The starting design is a 126-residue nanobody that sets all three CDR loops, and part of its framework, against a DUF4158 domain-containing protein from Pseudomonadaceae. Every structure and outcome here is computed, with effects on binding predicted from modelled interfaces rather than measured.

Target sequence: MASLERTAYPTLSKTYSKAELQRDFSFSDDEIKWVRSKSKAPFHLNLAVLLKTFQVLRYFPDITDVPDQLVAFIRGELGQRSKVKFAEYKWFQQYRHMNAIRARLGVTAFYGSDAIEVAERHAKEMSFVLDQRADIINSVIEELICQDYELPAYSTLNDLAERIHTESQEAIFNLVVTRTSIEVIHKLRM

Starting nanobody: EVQLVESGGGLVQPGGSLRLSCAASGRTSYIVGMAWFRQAPGQEREFVAGILFANGSPLYADSVRGRFTNSRDNSKNTLYLQMNSLRAEDTAVYYCAALTKYRALEDPDPSNIDYWGQGTLVTVSS

This is the structural model for those sequences.
């Protein structure tokens, strides 16, 4: 299994400097207005955290795994009091908010779309020119982002890359065997 | 299509623990979430816990929150339900469900679920 740390797969830091928080997680007036228009008041923090983390990660984290420092910064950006906590999502509320963010950013969901076929096709093409699984994964990440897709979980990318690598090695082997057989036949006819 | 195979059911005393597993196979690329439902005799199937594949966060029915933990093995498309502090009212057949439709994600009612496992019986009895 290729190590996550050897790939370009985006992750959240455990801590952030003030400069990093301002650079990567500050809100524009338009973003604040959008959060308020697309969510009921108890869910403003939920939607805001999903929005800002998705902008950096290109996938949705479990909001309970987002570092407290980052949640506190976003809470402050919304003008909320320090005691405001995440509201409990029901199934449909979380999905609806994910879709609102995807629509705002022009991103197509990975799961339940053709994204897996796009990723598979690209990984196969790259498996003939890249020999390391991490490089194949990085190329797939870049292609998905470039084509405006959400990224899947890292394990999904790793499993896909492993399977495609194996299939491509088998295809290369079979092609070599077939060509060798054809060359022997041609020599015997000469 | 999608096949779901549950395991891990059994008899356990009140206060005990049990871990359910559900392995998904077949055309799994279109699964957008997985969930556990349960059905006690004479009752309708009710939602217990779910996980959205997009972010892996679990969702719990109020009756099981704090006692049950939902998790997923991303590499095997396997959903787990760790059940702790079990009570007699948790006695039911537990069903795994695969969510492949937008409507099922909006409303995980049994009528919106196309793919079910066979069920595994959990009995909590002294």
């Amino acid at each position: 299994m290729a190590s996550l740390e050897r790939t370009a797969y985006p992750t959240l830091s455990k801590t952030y400097s003030k400069a990093e928080l301002q650079r990567d997680f500050s809100f524009s007036d338009d973003e604040i207005k959008w959060v308020r228009s697309k969510s009921k008041a108890p869910f403003h923090l939920n939607l805001a955290v999903l929005l800002k983390t998705f902008q950096v990660l290109r996938y949705f984290p479990d909001i309970t795994d987002v570092p407290d420092q980052l949640v506190a910064f976003i809470r402050g950006e919304l003008g909320q009091r320090s005691k405001v906590k995440f509201a409990e999502y029901k199934w449909f509320q979380q999905y609806r908010h994910m879709n609102a963010i995807r629509a705002r950013l022009g991103v197509t969901a990975f799961y339940g779309s053709d994204a897996i076929e796009v990723a598979e096709r690209h990984a196969k093409e790259m498996s003939f020119v890249l020999d390391q699984r991490a490089d194949i994964i990085n190329s797939v990440i870049e292609e998905l982002i470039c084509q405006d897709y959400e990224l899947p979980a890292y394990s999904t990318l790793n499993d896909l890359a492993e399977r495609i690598h194996t299939e491509s090695q088998e295809a290369i082997f079979n092609l070599v065997v077939t060509r060798t057989s054809i060359e022997v036949i041609h020599k015997l006819r000469m | 299509e999608v096949q779901l195979v549950e395991s891990g059911g059994g008899l356990v005393q009140p206060g005990g623990s049990l871990r359910l597993s559900c392995a998904a196979s077949g055309r799994t690329s279109y699964i957008v979430g997985m969930a556990w439902f349960r059905q006690a005799p004479g009752q309708e199937r009710e939602f217990v816990a779910g996980i959205l594949f997009a972010n892996g966060s679990p969702l719990y029915a109020d009756s099981v929150r704090g006692r049950f933990t939902n998790s997923r093995d991303n590499s095997k498309n396997t959903l787990y339900l760790q059940m702790n502090s079990l009570r007699a009212e948790d006695t039911a057949v537990y069903y795994c469900a695969a969510l492949t439709k937008y409507r099922a994600l909006e409303d995980p009612d049994p009528s919106n679920i196309d793919y079910w496992g066979q069920g595994t019986l959990v009995t909590v009895s002294s």

Numbering is sequential along each chain, not by an antibody scheme. Binder F47, L52, L59, L99, L105 and P108 gather around target W91. CDR1 rests on target Y111 and G112, while binder N55 in CDR2 hydrogen-bonds to target P61, D62 and Q94.

The first round makes A54S, Y102N and E106D, and scores above the starting design. Binder S54 keeps alanine's contact with target M98, and its hydroxyl adds hydrogen bonds to target R102 and E150. Binder N102 gives up tyrosine's packing on target Y95, and D106 remains peripheral. The new bonds may help, although the pose also shifts. This becomes the running best.

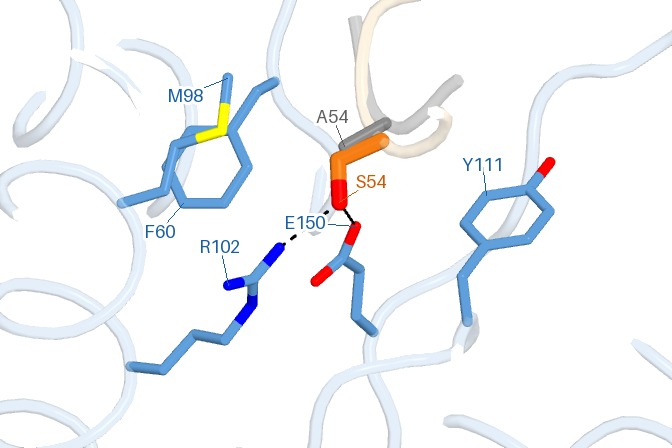
A54S beside target M98, R102 and E150, with the old side chain gray, the new one orange and target residues blue. These views use one predicted model apiece and draw its polar contacts as dashes; only those that persist from model to model count as bonds in the text.

Y30G with F53S scores far below the running best. Previously binder Y30 grazed target G112 and S113, and F53 lay against target Y111. The variant cannot be placed reliably, so the contacts do not show which substitution is responsible.

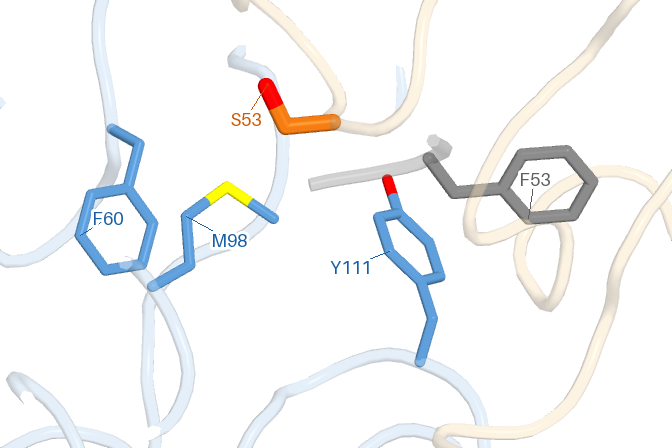
F53S with target F60, M98 and Y111.

G50Y and F53N together also score far below it, again without a dependable pose. Binder G50 sat at the edge of target W91, where a tyrosine may not fit, while asparagine replaces the ring that met target Y111.

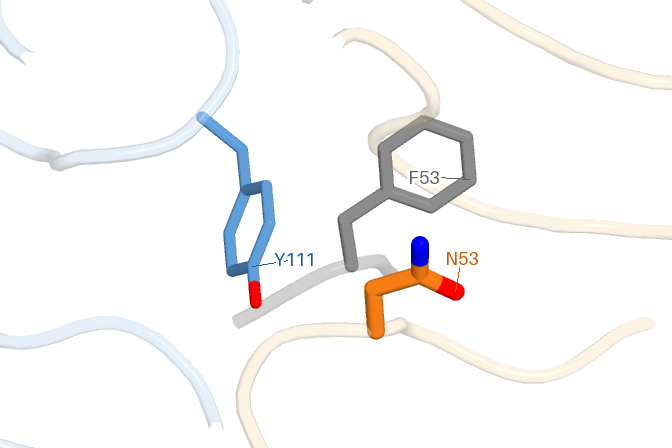
F53N with target Y111.

The next round, I31A, L52E and P108S, falls far below the running best and yields no settled placement. Binder I31 was marginal, but L52 lay against target W91, Q94 and Y95, and P108 against target F92. Charged or polar groups plausibly suit this aromatic surface poorly.

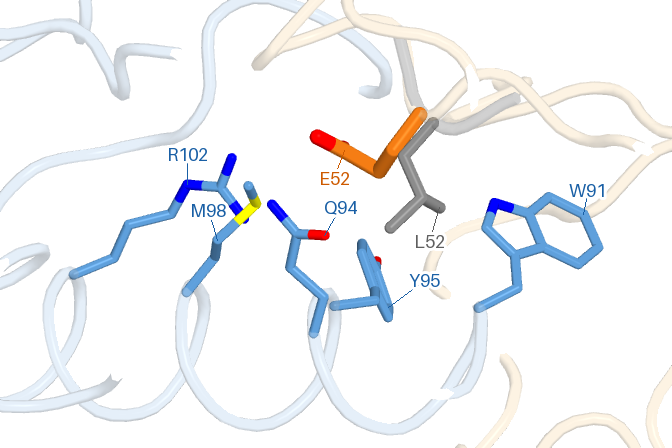
L52E among target W91, Q94, Y95 and M98.

With P58T and A104D, the design scores above the running best, and both are kept. Binder position 58 has no lasting contact as either residue. Where A104 had none, D104 lies against target R96 and makes a backbone hydrogen bond to it. An acid beside arginine is plausibly favorable, though not tested alone.

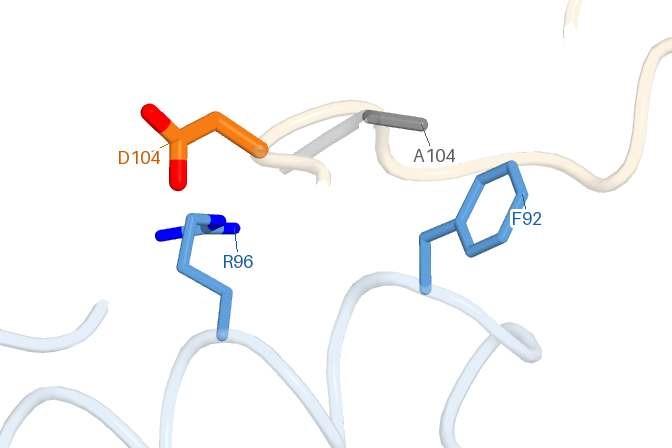
A104D with target F92 and R96.

G33I with F53S scores above that design and replaces it. Binder G33 only brushed target W91, whereas I33 packs against target F92 and Y95, probably filling empty space. Binder S53 still meets target Y111, and Y30 gains a backbone hydrogen bond to target G112. Since serine is tolerated at 53 here, Y30G becomes the likelier cause of the second round's drop.

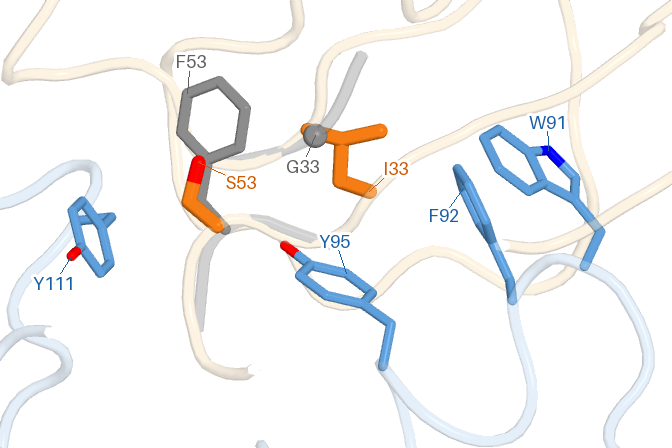
G33I and F53S with target W91, F92, Y95 and Y111.

S29L, L105I and I113F score above the running best and are carried forward. Binder L29 extends serine's contact with target I116 to T156, and I105 retains leucine's hold on target F92 and Y95. Binder F113 reaches target F92, which isoleucine did not do consistently. Added nonpolar packing is a reasonable explanation for the combined gain.

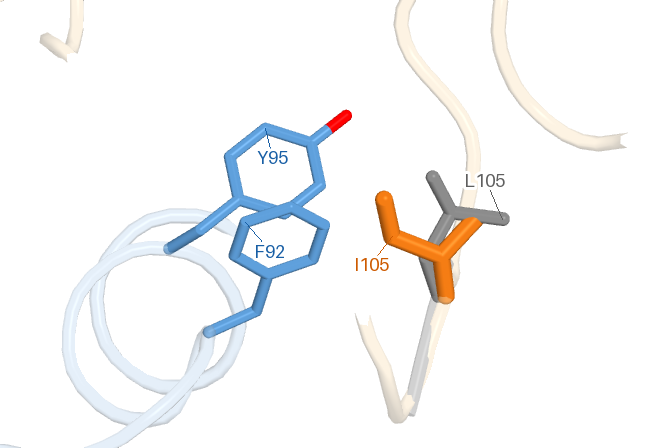
L105I with target F92 and Y95.

I33L with D106R scores about level with the running best, which stands. Binder L33 keeps target F92 but loses Y95. Binder R106 trades aspartate's backbone hydrogen bond to target R96 for packing that brings like charges together. The contacts do not explain why this costs so little.

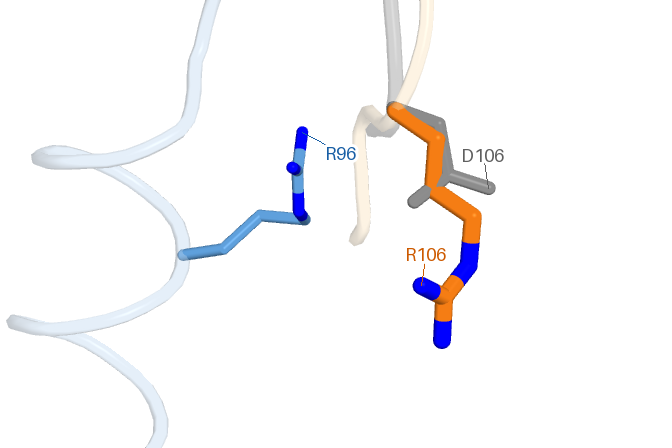
D106R with target R96.

Combining L59K, R103Q and F113E puts the score far below the running best. Binder K59 moves from target F92 to W91, and E113 has no stable contact, so two hydrophobic partners leave F92, the probable cost. Binder Q103 preserves arginine's backbone hydrogen bond to target Y95.

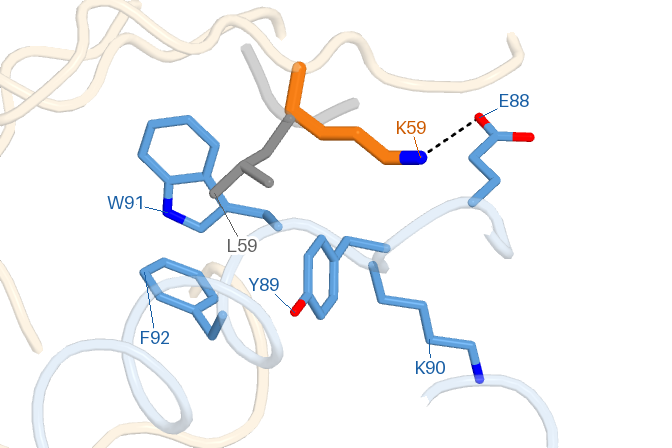
L59K near target K90, W91 and F92.

Y30S and D106E leave the score essentially unchanged and are not adopted. Binder S30 loses tyrosine's packing on target I116 and hydrogen bond to E117, but keeps the backbone bond to G112. Binder E106 likewise keeps its backbone bond to target R96. The main chain appears to matter more than the side chain at both positions.

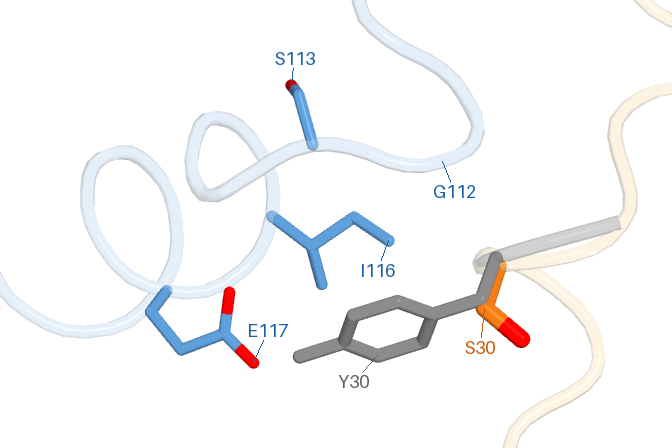
Y30S with target G112, S113, I116 and E117.

S53L with N102Y scores far below the running best. Binder L53 all but loses serine's contact with target Y111. Binder N102 had been hydrogen-bonding to target Y95, N99 and the G112 backbone; tyrosine retains only the N99 bond, adding packing and a bond to target R102. Binder S54 also loses target M98 and R102, suggesting that the added bulk displaces neighbors.

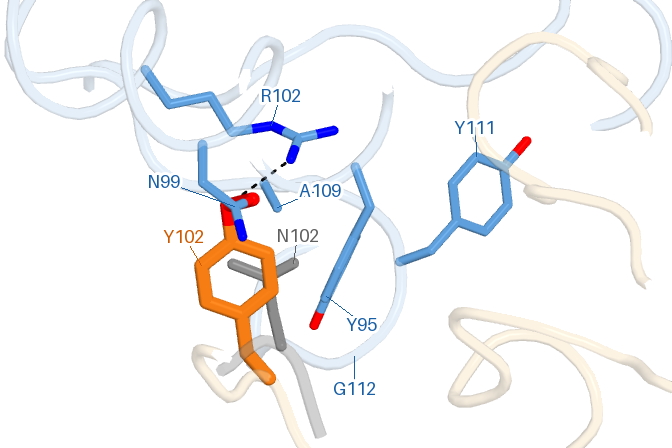
N102Y among target Y95, N99, R102, A109 and G112.

N102F, R103H and P108L likewise land far below it. Binder F102 rests on target Y95 and N99 without any of asparagine's hydrogen bonds, and H103 loses the backbone bond to target Y95. Binder L108 covers target W91 and F92 as proline did. The missing polar links may account for the drop.

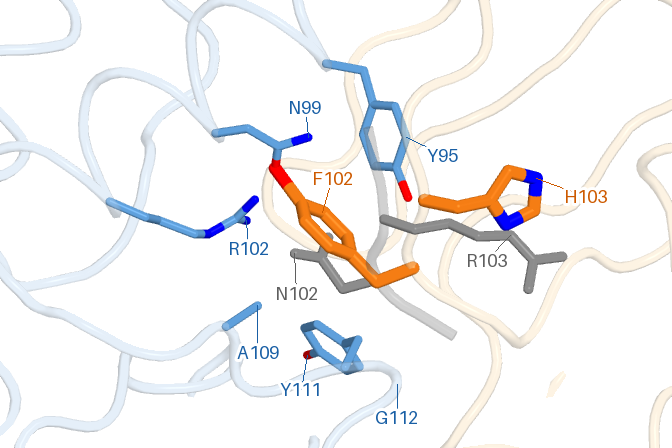
N102F and R103H with target Y95, N99, A109 and G112.

For V32Y, L59W and D104T, the score is far below the running best. Binder Y32 touches target Y95 and Y111 as valine did, W59 leaves target F92 to pack against W91 and hydrogen-bond to its backbone, and position 104 stays marginal. Binder Y30 loses its bond to target G112 and I33 loses target F92, perhaps because the larger rings crowd the interface.

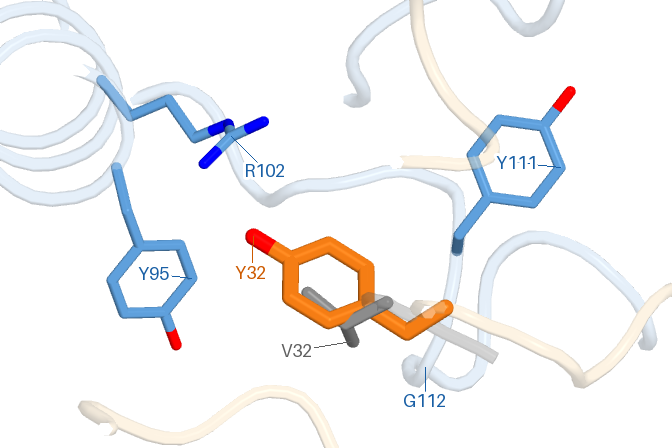
V32Y with target Y95, Y111 and G112.

L99D, R103K and P108L score far below the running best. Binder D99 loses leucine's faint contact with target Y95, while K103 and L108 preserve their predecessors' contacts. Elsewhere, binder I33, L52 and S54 lose packing. A charge near the aromatic patch, or the loss of proline's rigidity, could be responsible.

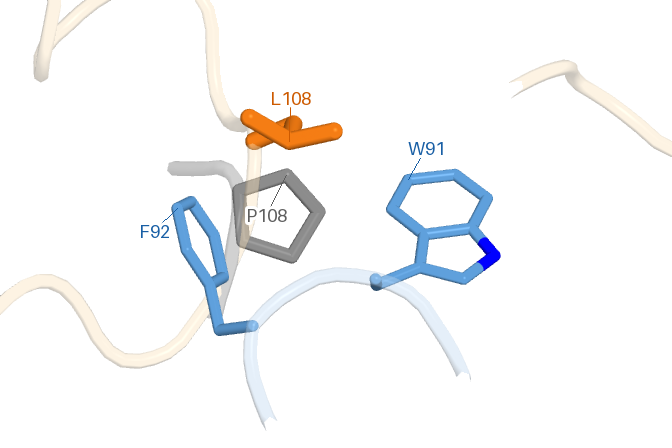
P108L with target W91 and F92.

V32A with L59S scores above the running best and takes its place. Binder A32 keeps target Y111 but releases Y95, against which binder L99 now packs. Binder S59 leaves target F92, resting on W91 and hydrogen-bonding to its backbone. W59 made that bond too, so the smaller side chains may be what allows a closer fit.

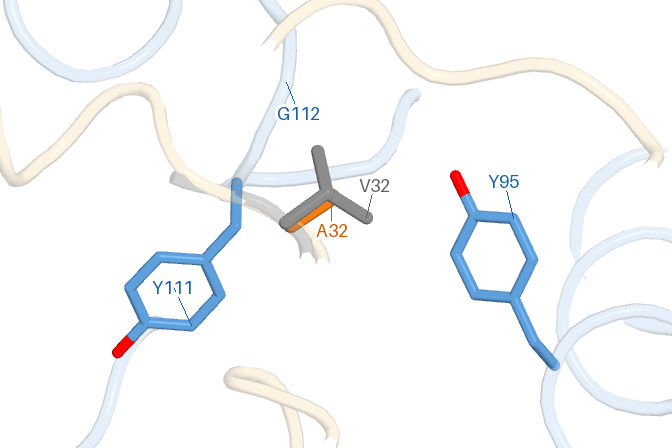
V32A with target Y95, Y111 and G112.

N55F and D104L send the score far below the running best. Binder F55 still lies against target F60, P61 and M98, but cannot make asparagine's hydrogen bonds to Q94 and the P61 backbone. Binder L104 replaces aspartate's hydrogen bond to target N99 with packing. Both sites probably favor polar partners.

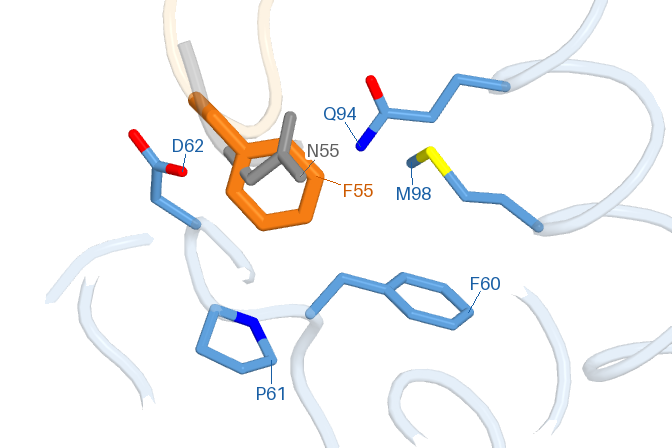
N55F with target F60, P61, Q94 and M98.

L29I, A32G and D107N score below the running best. Binder I29 keeps target I116 and T156, and position 107 only skims target F92 either way. Binder G32 largely loses target Y111, suggesting that alanine's methyl group is useful.

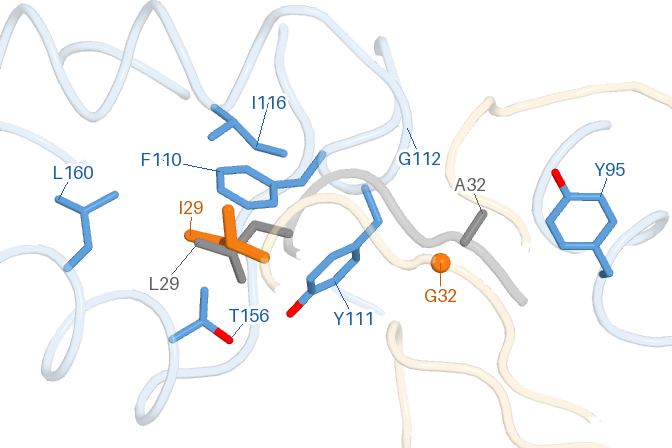
L29I and A32G with target Y111, I116 and T156.

The overall best is therefore the design completed by V32A and L59S. It scores far above the start, has a confidently modelled interface, and also carries S29L, G33I, F53S, A54S, P58T, Y102N, A104D, L105I, E106D and I113F.

Final nanobody: EVQLVESGGGLVQPGGSLRLSCAASGRTLYIAIMAWFRQAPGQEREFVAGILSSNGSTSYADSVRGRFTNSRDNSKNTLYLQMNSLRAEDTAVYYCAALTKNRDIDDPDPSNFDYWGQGTLVTVSS

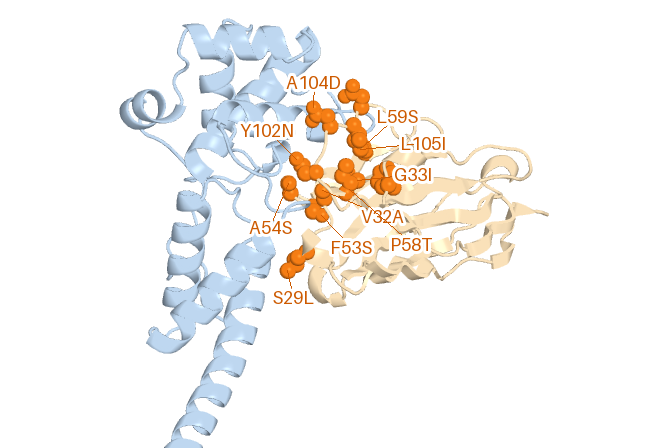
The final complex, with the target pale blue, the binder pale orange and side chains that differ from the start as orange spheres.

The predictions favor hydrophobic cover for target W91, F92 and Y95, supplied by binder I33, F47, L52, L99, I105, P108 and F113, with L29 reaching target I116 and T156. Around this core they favor compact hydrogen-bonding residues on the binder: S54 for target R102 and E150, N55 for target P61 and Q94, S59 for the target W91 backbone, and N102 for target Y95, N99 and G112. Small side chains suffice at binder 32 and 53 beside target Y111, while binder 30 and 106 tolerate some variation.

Because substitutions come in groups, the cautions are inferences. The predictions disfavor charges at binder 52, 59, 99 and 113, large rings at 32, 50, 55, 59 and 102, glycine at 30 or 32, and replacing the proline at 108.